# Antibody substitutions at the interface with competence protein ComFB

The target is competence protein ComFB from the FCB group, possibly one domain of it.

Target sequence: MKSKLHNYIEDLIWEHIEEELKLWKDICICDQCRLNIAAHVLNHTKPRYYATQNGYSHYVHDSQSGEQLVADVTLGITAAIRVVAKSPNHDSTLGSE

Starting antibody Fv, numbered sequentially along each chain: VH: DVKLVESGGGLVKLGGSLKLSCAASGFTFSDYIMSWVRQTPEKRLELVATIGRLGDFSYHPDTMKGRFTISRDNAKNTLYLQMSSLKSEDTALYYCARWSDSAFGGLGYWGQGTTLTVSS VL: DVVMTQTPLSLPVSLGDPASISCRSSQSIDNSRGIKPLHWYLQKPGQSPKLLIYKTSNRASGVPDKFSGSGSGTDFTLKISRVEAEDQGVYFCSQYYSPRTTFGGGTKLEIK

All structures and binding outcomes here are computer predictions, with no laboratory measurement behind them.

1. Heavy-chain Ile51 to Gly with light-chain Ser98 to Ala leaves predicted binding about the same, so the starting design stays. Position 51 only grazes target Leu75 either way. Ala98 lacks the hydroxyl that hydrogen-bonded to target Glu20, which suggests that bond is dispensable.

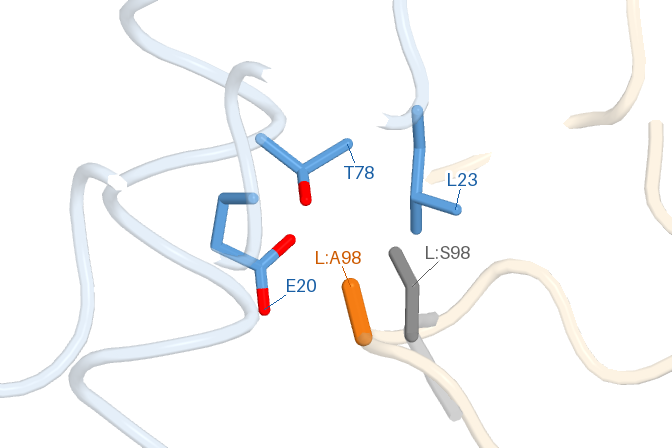
Light-chain Ser98 to Ala beside target Glu20, Leu23 and Thr78, with the old side chain gray, the new one orange and target residues blue. Throughout, dashed lines are the polar contacts of just the one model drawn; the text goes by what most predictions agree on, which may be fewer bonds.

2. Heavy-chain Gly52 to Ser with light-chain Arg100 to Gly ranks about level and is not kept. Gly100 gives up arginine's hydrogen bond to the target Leu23 backbone and its packing on Trp24 and Thr78. Ser52 now rests against target Asp72, so gains and losses may cancel.

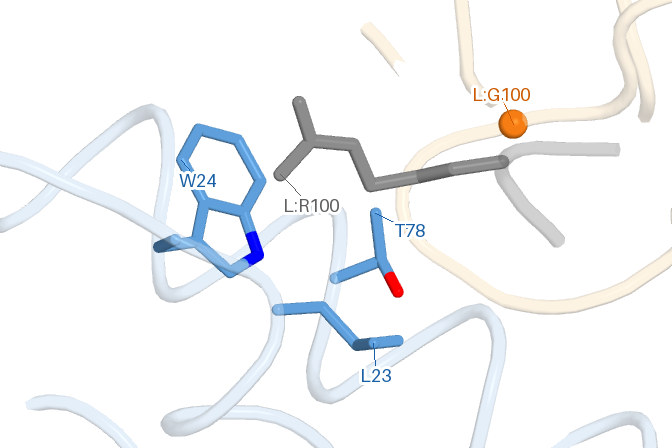
Light-chain Arg100 to Gly, with target Leu23, Trp24 and Thr78.

3. Light-chain Asn31 to Tyr gives a better predicted binder, which becomes the best design so far. Asparagine hardly reached target Glu19, whereas tyrosine packs on His16 and Glu19 and hydrogen-bonds to His16. A long ring with a polar tip seems to suit this polar helix surface, even though light-chain Ser32 loses its hydrogen bonds to target Glu19.

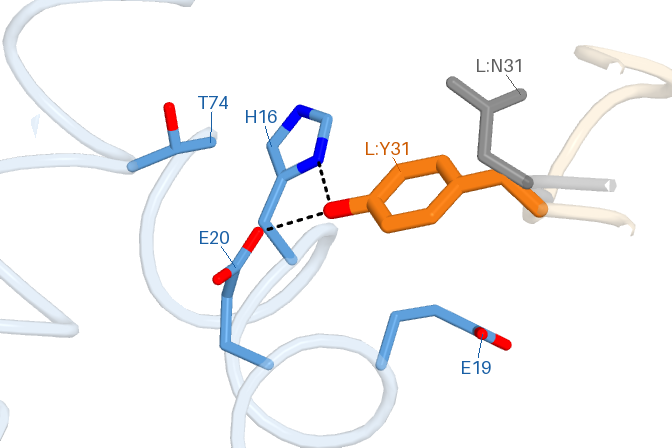
Light-chain Asn31 to Tyr near target His16, Glu19 and Glu20.

4. Heavy-chain Tyr32 to Phe with light-chain Ser32 to Asn makes no real predicted difference, and neither is kept. Either ring lies against target Gln68. Asn32 keeps serine's packing on target Glu19 and adds a hydrogen bond to the Glu15 backbone, without evident benefit.

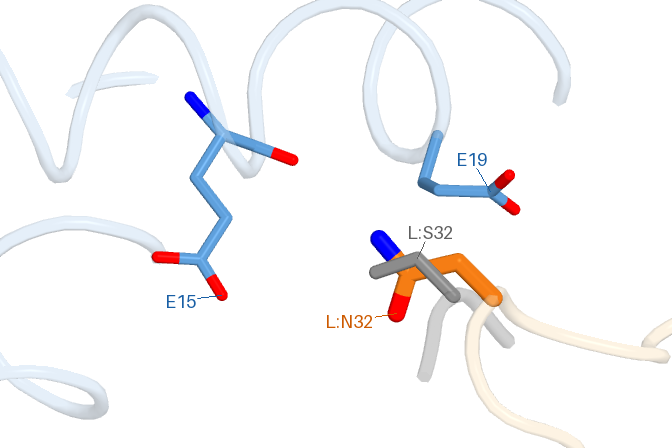
Light-chain Ser32 to Asn, with target Glu15 and Glu19.

5. Heavy-chain Ser58 to Gly with heavy-chain Phe104 to Asp is a predicted loss and is dropped. Position 58 is peripheral, but Phe104 covered target His16, Val70 and Thr74, and aspartate holds no steady contact there. Heavy-chain Ala103 also loses its backbone hydrogen bond to target Glu67. Swapping a ring for a charge on this partly nonpolar patch is the likelier cause, though it is not isolated.

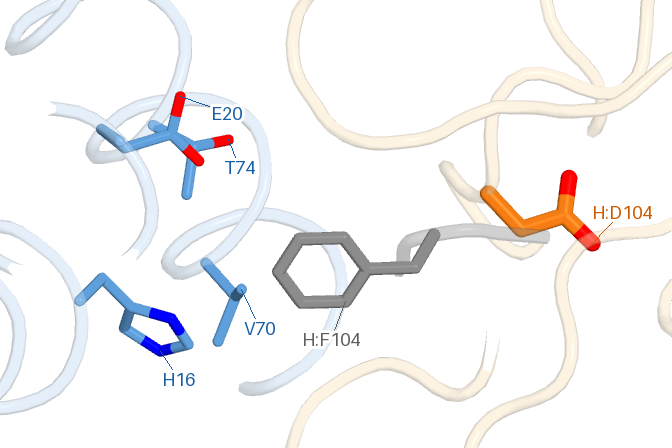
Heavy-chain Phe104 to Asp, with target His16, Val70 and Thr74.

6. Heavy-chain Tyr32 to Phe, on its own, ranks about even with the best design so far, so tyrosine stays. Both rings pack on target Gln68, and the hydroxyl appears to add little.

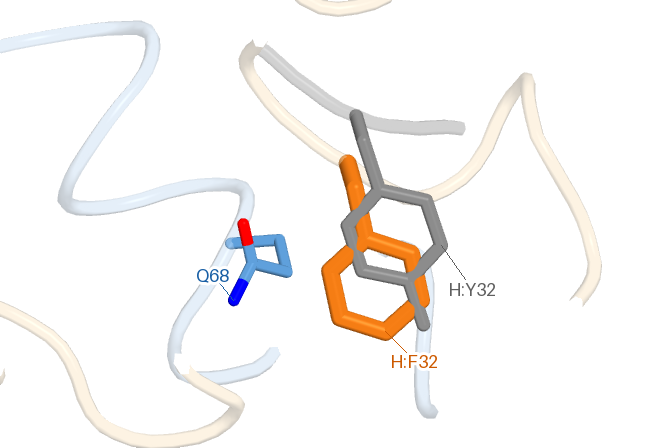
Heavy-chain Tyr32 to Phe beside target Gln68.

7. Heavy-chain Ser58 to Lys leaves the prediction essentially unchanged and is not adopted. Serine skims target Leu75 and Ala79, and lysine skims only Ala79, with no salt bridge for its charge.

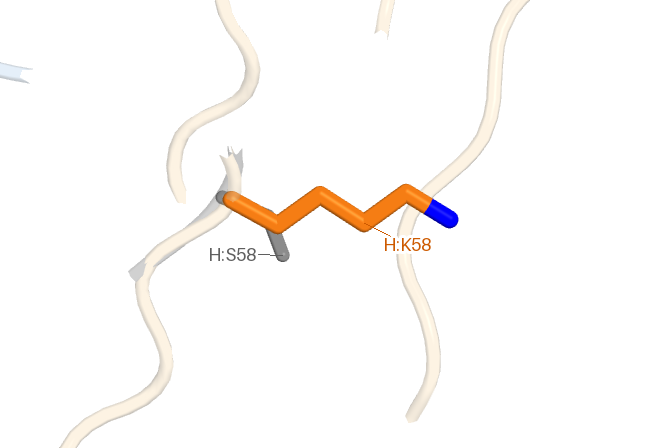
Heavy-chain Ser58 to Lys, with no target residue close enough to be drawn.

8. Heavy-chain Ser102 to Tyr with heavy-chain Ala103 to Leu ranks lower and is discarded. Position 102 stays at the fringe of target Glu67. Leu103 keeps alanine's contacts with target Glu67 and Val70 and adds Ala71, but heavy-chain Phe104 comes off Val70. The added bulk may crowd this loop.

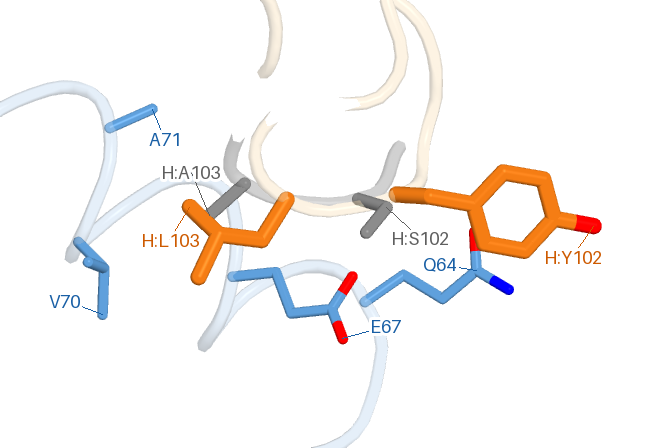
Heavy-chain Ala103 to Leu and Ser102 to Tyr, with target Glu67, Val70 and Ala71.

9. Light-chain Arg100 to Tyr makes a poorer predicted binder, so arginine stays. Its contacts with target Leu23, Trp24 and Thr78 disappear, and light-chain Tyr31 loses its packing on target His16. Glycine also lost this site's contacts in step 2 without a net penalty, so a poorly fitting ring may be the problem, unless Ser52 compensated in that step.

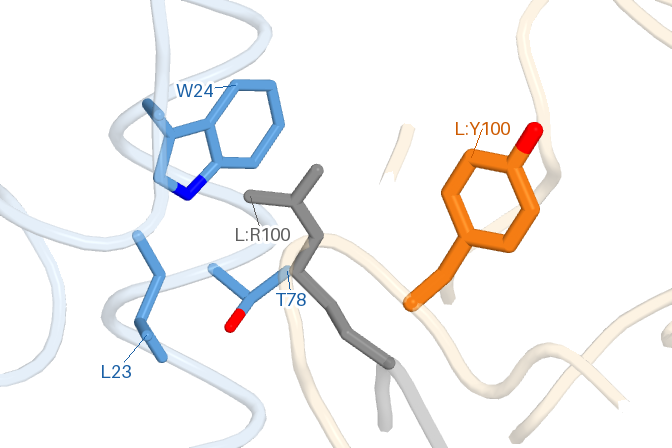
Light-chain Arg100 to Tyr, with target Leu23, Trp24 and Thr78.

10. Heavy-chain Ser100 to Tyr with light-chain Tyr31 to Lys is neutral in the prediction and is not carried forward. Heavy-chain position 100 loses its backbone hydrogen bond to target Gln68. Lys31 trades tyrosine's packing and hydrogen bond for a salt bridge to target Glu19, which may be a comparable way of engaging that acidic surface.

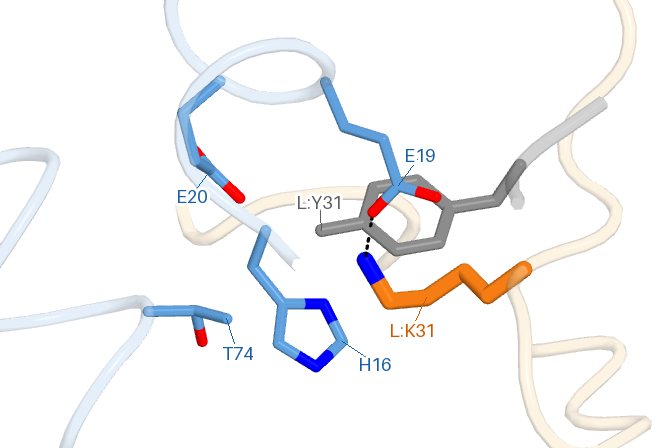
Light-chain Tyr31 to Lys near target His16, Glu19 and Glu20.

11. Heavy-chain Thr50 to Ile with heavy-chain Ser58 to Asp brings a predicted loss and is set aside. Ile50 packs on target Leu75 as threonine did, and Asp58 remains peripheral. Elsewhere, heavy-chain Ala103 slips off target Val70 and light-chain Arg100 stops packing on target Leu23. The contacts at the substituted sites do not explain the result.

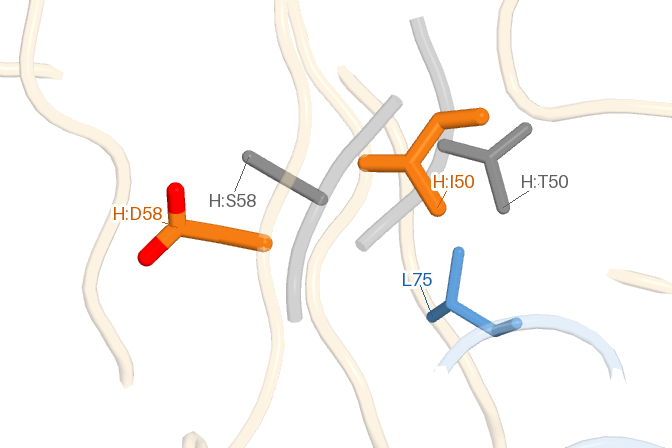
Heavy-chain Thr50 to Ile and Ser58 to Asp, with target Leu75.

12. Light-chain Tyr96 to Arg with light-chain Tyr97 to Arg ranks higher, and both enter the best design so far. Position 96 has no steady target contact before or after. Arg97 keeps tyrosine's packing on target Leu23 and adds a salt bridge to Glu19 and a hydrogen bond to its backbone. That pairing plausibly outweighs the nearby positive charge of target Lys22 and lost heavy-chain contacts with target Gln68 and Asp72, although Arg96 could contribute indirectly.

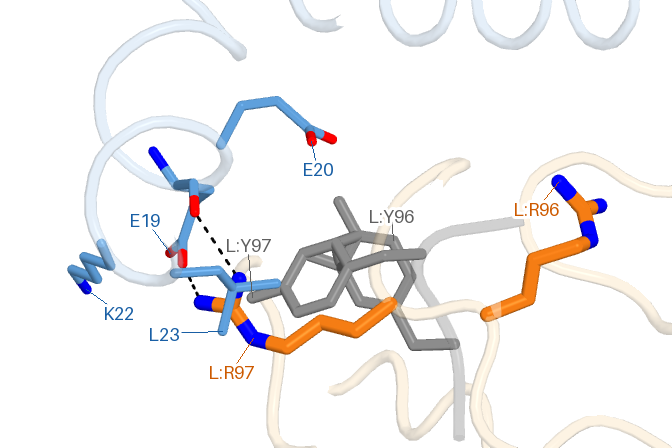
Light-chain Tyr97 to Arg and Tyr96 to Arg, with target Glu19, Lys22 and Leu23.

13. Heavy-chain Ile33 to Tyr with light-chain Gly34 to Pro is a poorer predicted binder and is not kept. Tyr33 retains isoleucine's packing on target Ala71 and Leu75 and adds hydrogen bonds to Ala71 and Asp72. However, heavy-chain Thr50 comes off target Leu75 and heavy-chain Trp99 off target Ala71, as if the ring displaces its neighbors. Position 34 has no steady contact either way, but proline could strain its loop.

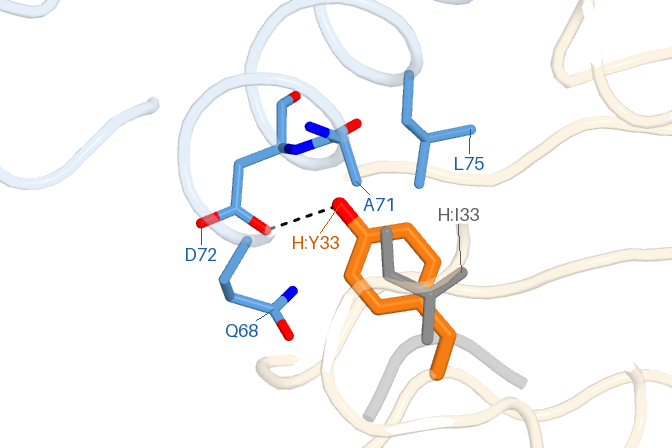
Heavy-chain Ile33 to Tyr, with target Ala71, Asp72 and Leu75.

14. Heavy-chain Ile33 to Leu with heavy-chain Arg53 to Tyr delivers a predicted gain, and the pair joins the best design so far. Leu33 packs on target Ala71 and Asp72 instead of Ala71 and Leu75, and makes a backbone hydrogen bond to Gln68. Arg53 had a salt bridge to target Asp72 but sat near the like-charged Arg48. Tyr53 hydrogen-bonds to that arginine, packs on target Leu69 and Asp72, and makes a backbone hydrogen bond to Asp72. Heavy-chain Asp56 also engages target Thr45. Relief of repulsion may help, but the two substitutions cannot be separated.

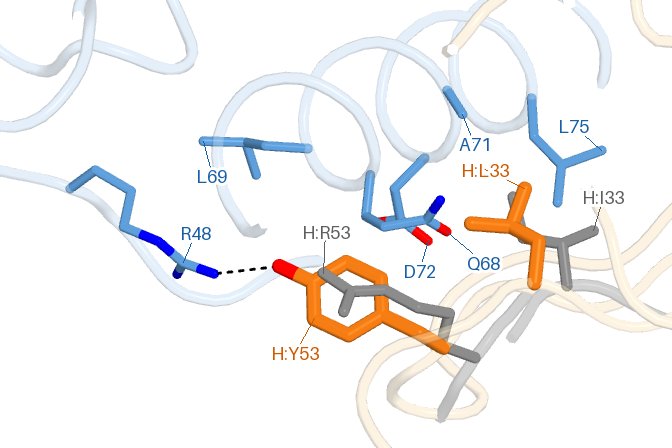
Heavy-chain Arg53 to Tyr and Ile33 to Leu, with target Arg48, Gln68, Leu69, Ala71 and Asp72.

15. Heavy-chain Leu33 to Tyr with light-chain Gly34 to Pro ranks far lower and is dropped. Tyr33 hydrogen-bonds to target Ala71 and Asp72 but loses leucine's backbone bond to Gln68, while Pro34 makes no steady contact. Heavy-chain Thr50 again leaves target Leu75, and heavy-chain Tyr53 loses its backbone bond to target Asp72. Crowding is plausible, with proline's share unknown.

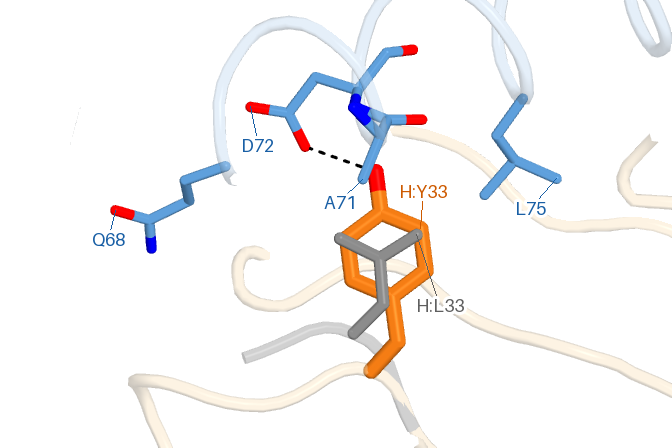
Heavy-chain Leu33 to Tyr, with target Gln68, Ala71, Asp72 and Leu75.

16. Heavy-chain Leu33 to Tyr with heavy-chain Phe104 to Asn produces a large predicted loss, and neither is kept. Leu33 lay against target Ala71 and Asp72, and Phe104 against target His16 and Val70. The variant cannot be placed reliably on the target, so its contacts are unknown. Disturbing both packing sites together may be too much.

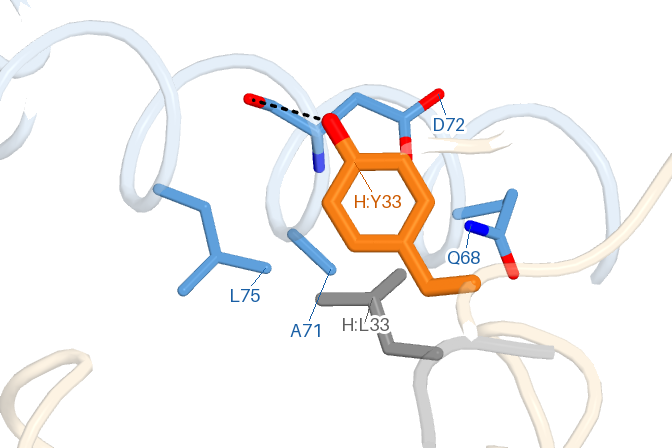
Heavy-chain Leu33 to Tyr, shown with target Gln68, Ala71, Asp72 and Leu75.

17. Heavy-chain Tyr53 to Arg with heavy-chain Phe104 to Asn ranks lower, leaving the best design so far unchanged. Arg53 regains the salt bridge to target Asp72 along with the unfavorable approach to Arg48, and heavy-chain Asp56 loses target Thr45. Asn104 does not hold phenylalanine's contacts with target His16 and Val70. Either substitution could be responsible.

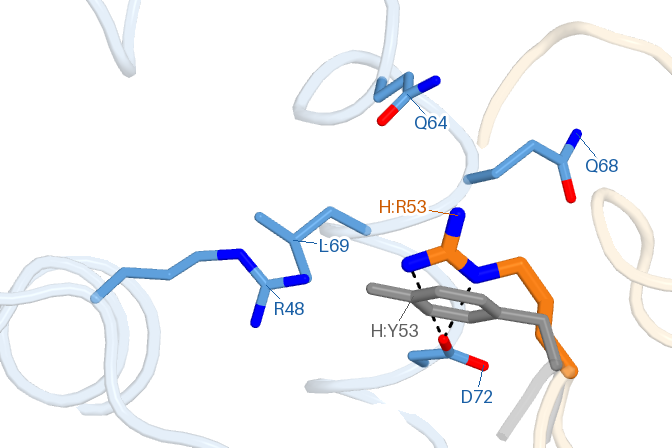
Heavy-chain Tyr53 to Arg, with target Arg48, Gln68, Leu69 and Asp72.

18. Heavy-chain Leu33 to Tyr with heavy-chain Asp56 to Val gives a much poorer predicted binder and is discarded. Tyr33 again gains hydrogen bonds to target Asp72 and loses the one to Gln68. Val56 removes a negative charge near target Asp72 and touches His44, but gives up the hydrogen bond and packing with Thr45. Heavy-chain Phe57 also comes off target Thr45 and Asp72. Tyr33 is the common thread in several losses, though it is never tested alone.

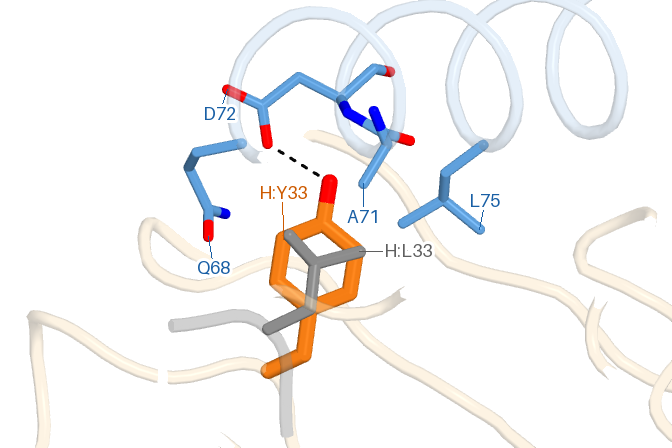
Heavy-chain Leu33 to Tyr near target Gln68, Ala71, Asp72 and Leu75.

The overall best is the step 14 design, which carries light-chain Tyr31, Arg96 and Arg97 and heavy-chain Leu33 and Tyr53. It is a far better predicted binder than the start, with moderate confidence in the modelled interface.

Final sequence: VH: DVKLVESGGGLVKLGGSLKLSCAASGFTFSDYLMSWVRQTPEKRLELVATIGYLGDFSYHPDTMKGRFTISRDNAKNTLYLQMSSLKSEDTALYYCARWSDSAFGGLGYWGQGTTLTVSS VL: DVVMTQTPLSLPVSLGDPASISCRSSQSIDYSRGIKPLHWYLQKPGQSPKLLIYKTSNRASGVPDKFSGSGSGTDFTLKISRVEAEDQGVYFCSQRRSPRTTFGGGTKLEIK

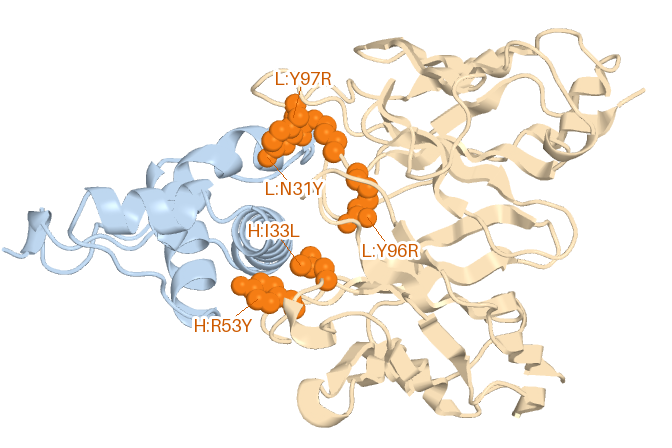
The final complex, with the target pale blue, the antibody pale orange and side chains that differ from the start as orange spheres.

On the target helix bearing His16, Glu19, Glu20 and Leu23, the predictions favor long side chains that combine packing with polar bonds: tyrosine at light-chain 31, where lysine may also serve, and arginine at light-chain 97, introduced alongside Arg96. Around target Arg48 and Gln68 to Asp72, they favor leucine at heavy-chain 33 paired with a neutral, hydrogen-bonding tyrosine at heavy-chain 53.

They also support keeping heavy-chain Phe104 against target His16 and Val70. Heavy-chain Phe57 and light-chain Pro99 pack around target Leu75, and heavy-chain Tyr59, His60 and Asp62 hold target Arg82, but these positions are never varied, so their importance is inferred from contacts alone.

The predictions disfavor tyrosine at light-chain 100 and, on evidence from paired substitutions only, tyrosine at heavy-chain 33, small polar residues at heavy-chain 104 and extra bulk at heavy-chain 102 and 103. New hydrogen bonds are not enough for a predicted gain when neighboring residues lose their hold on the target.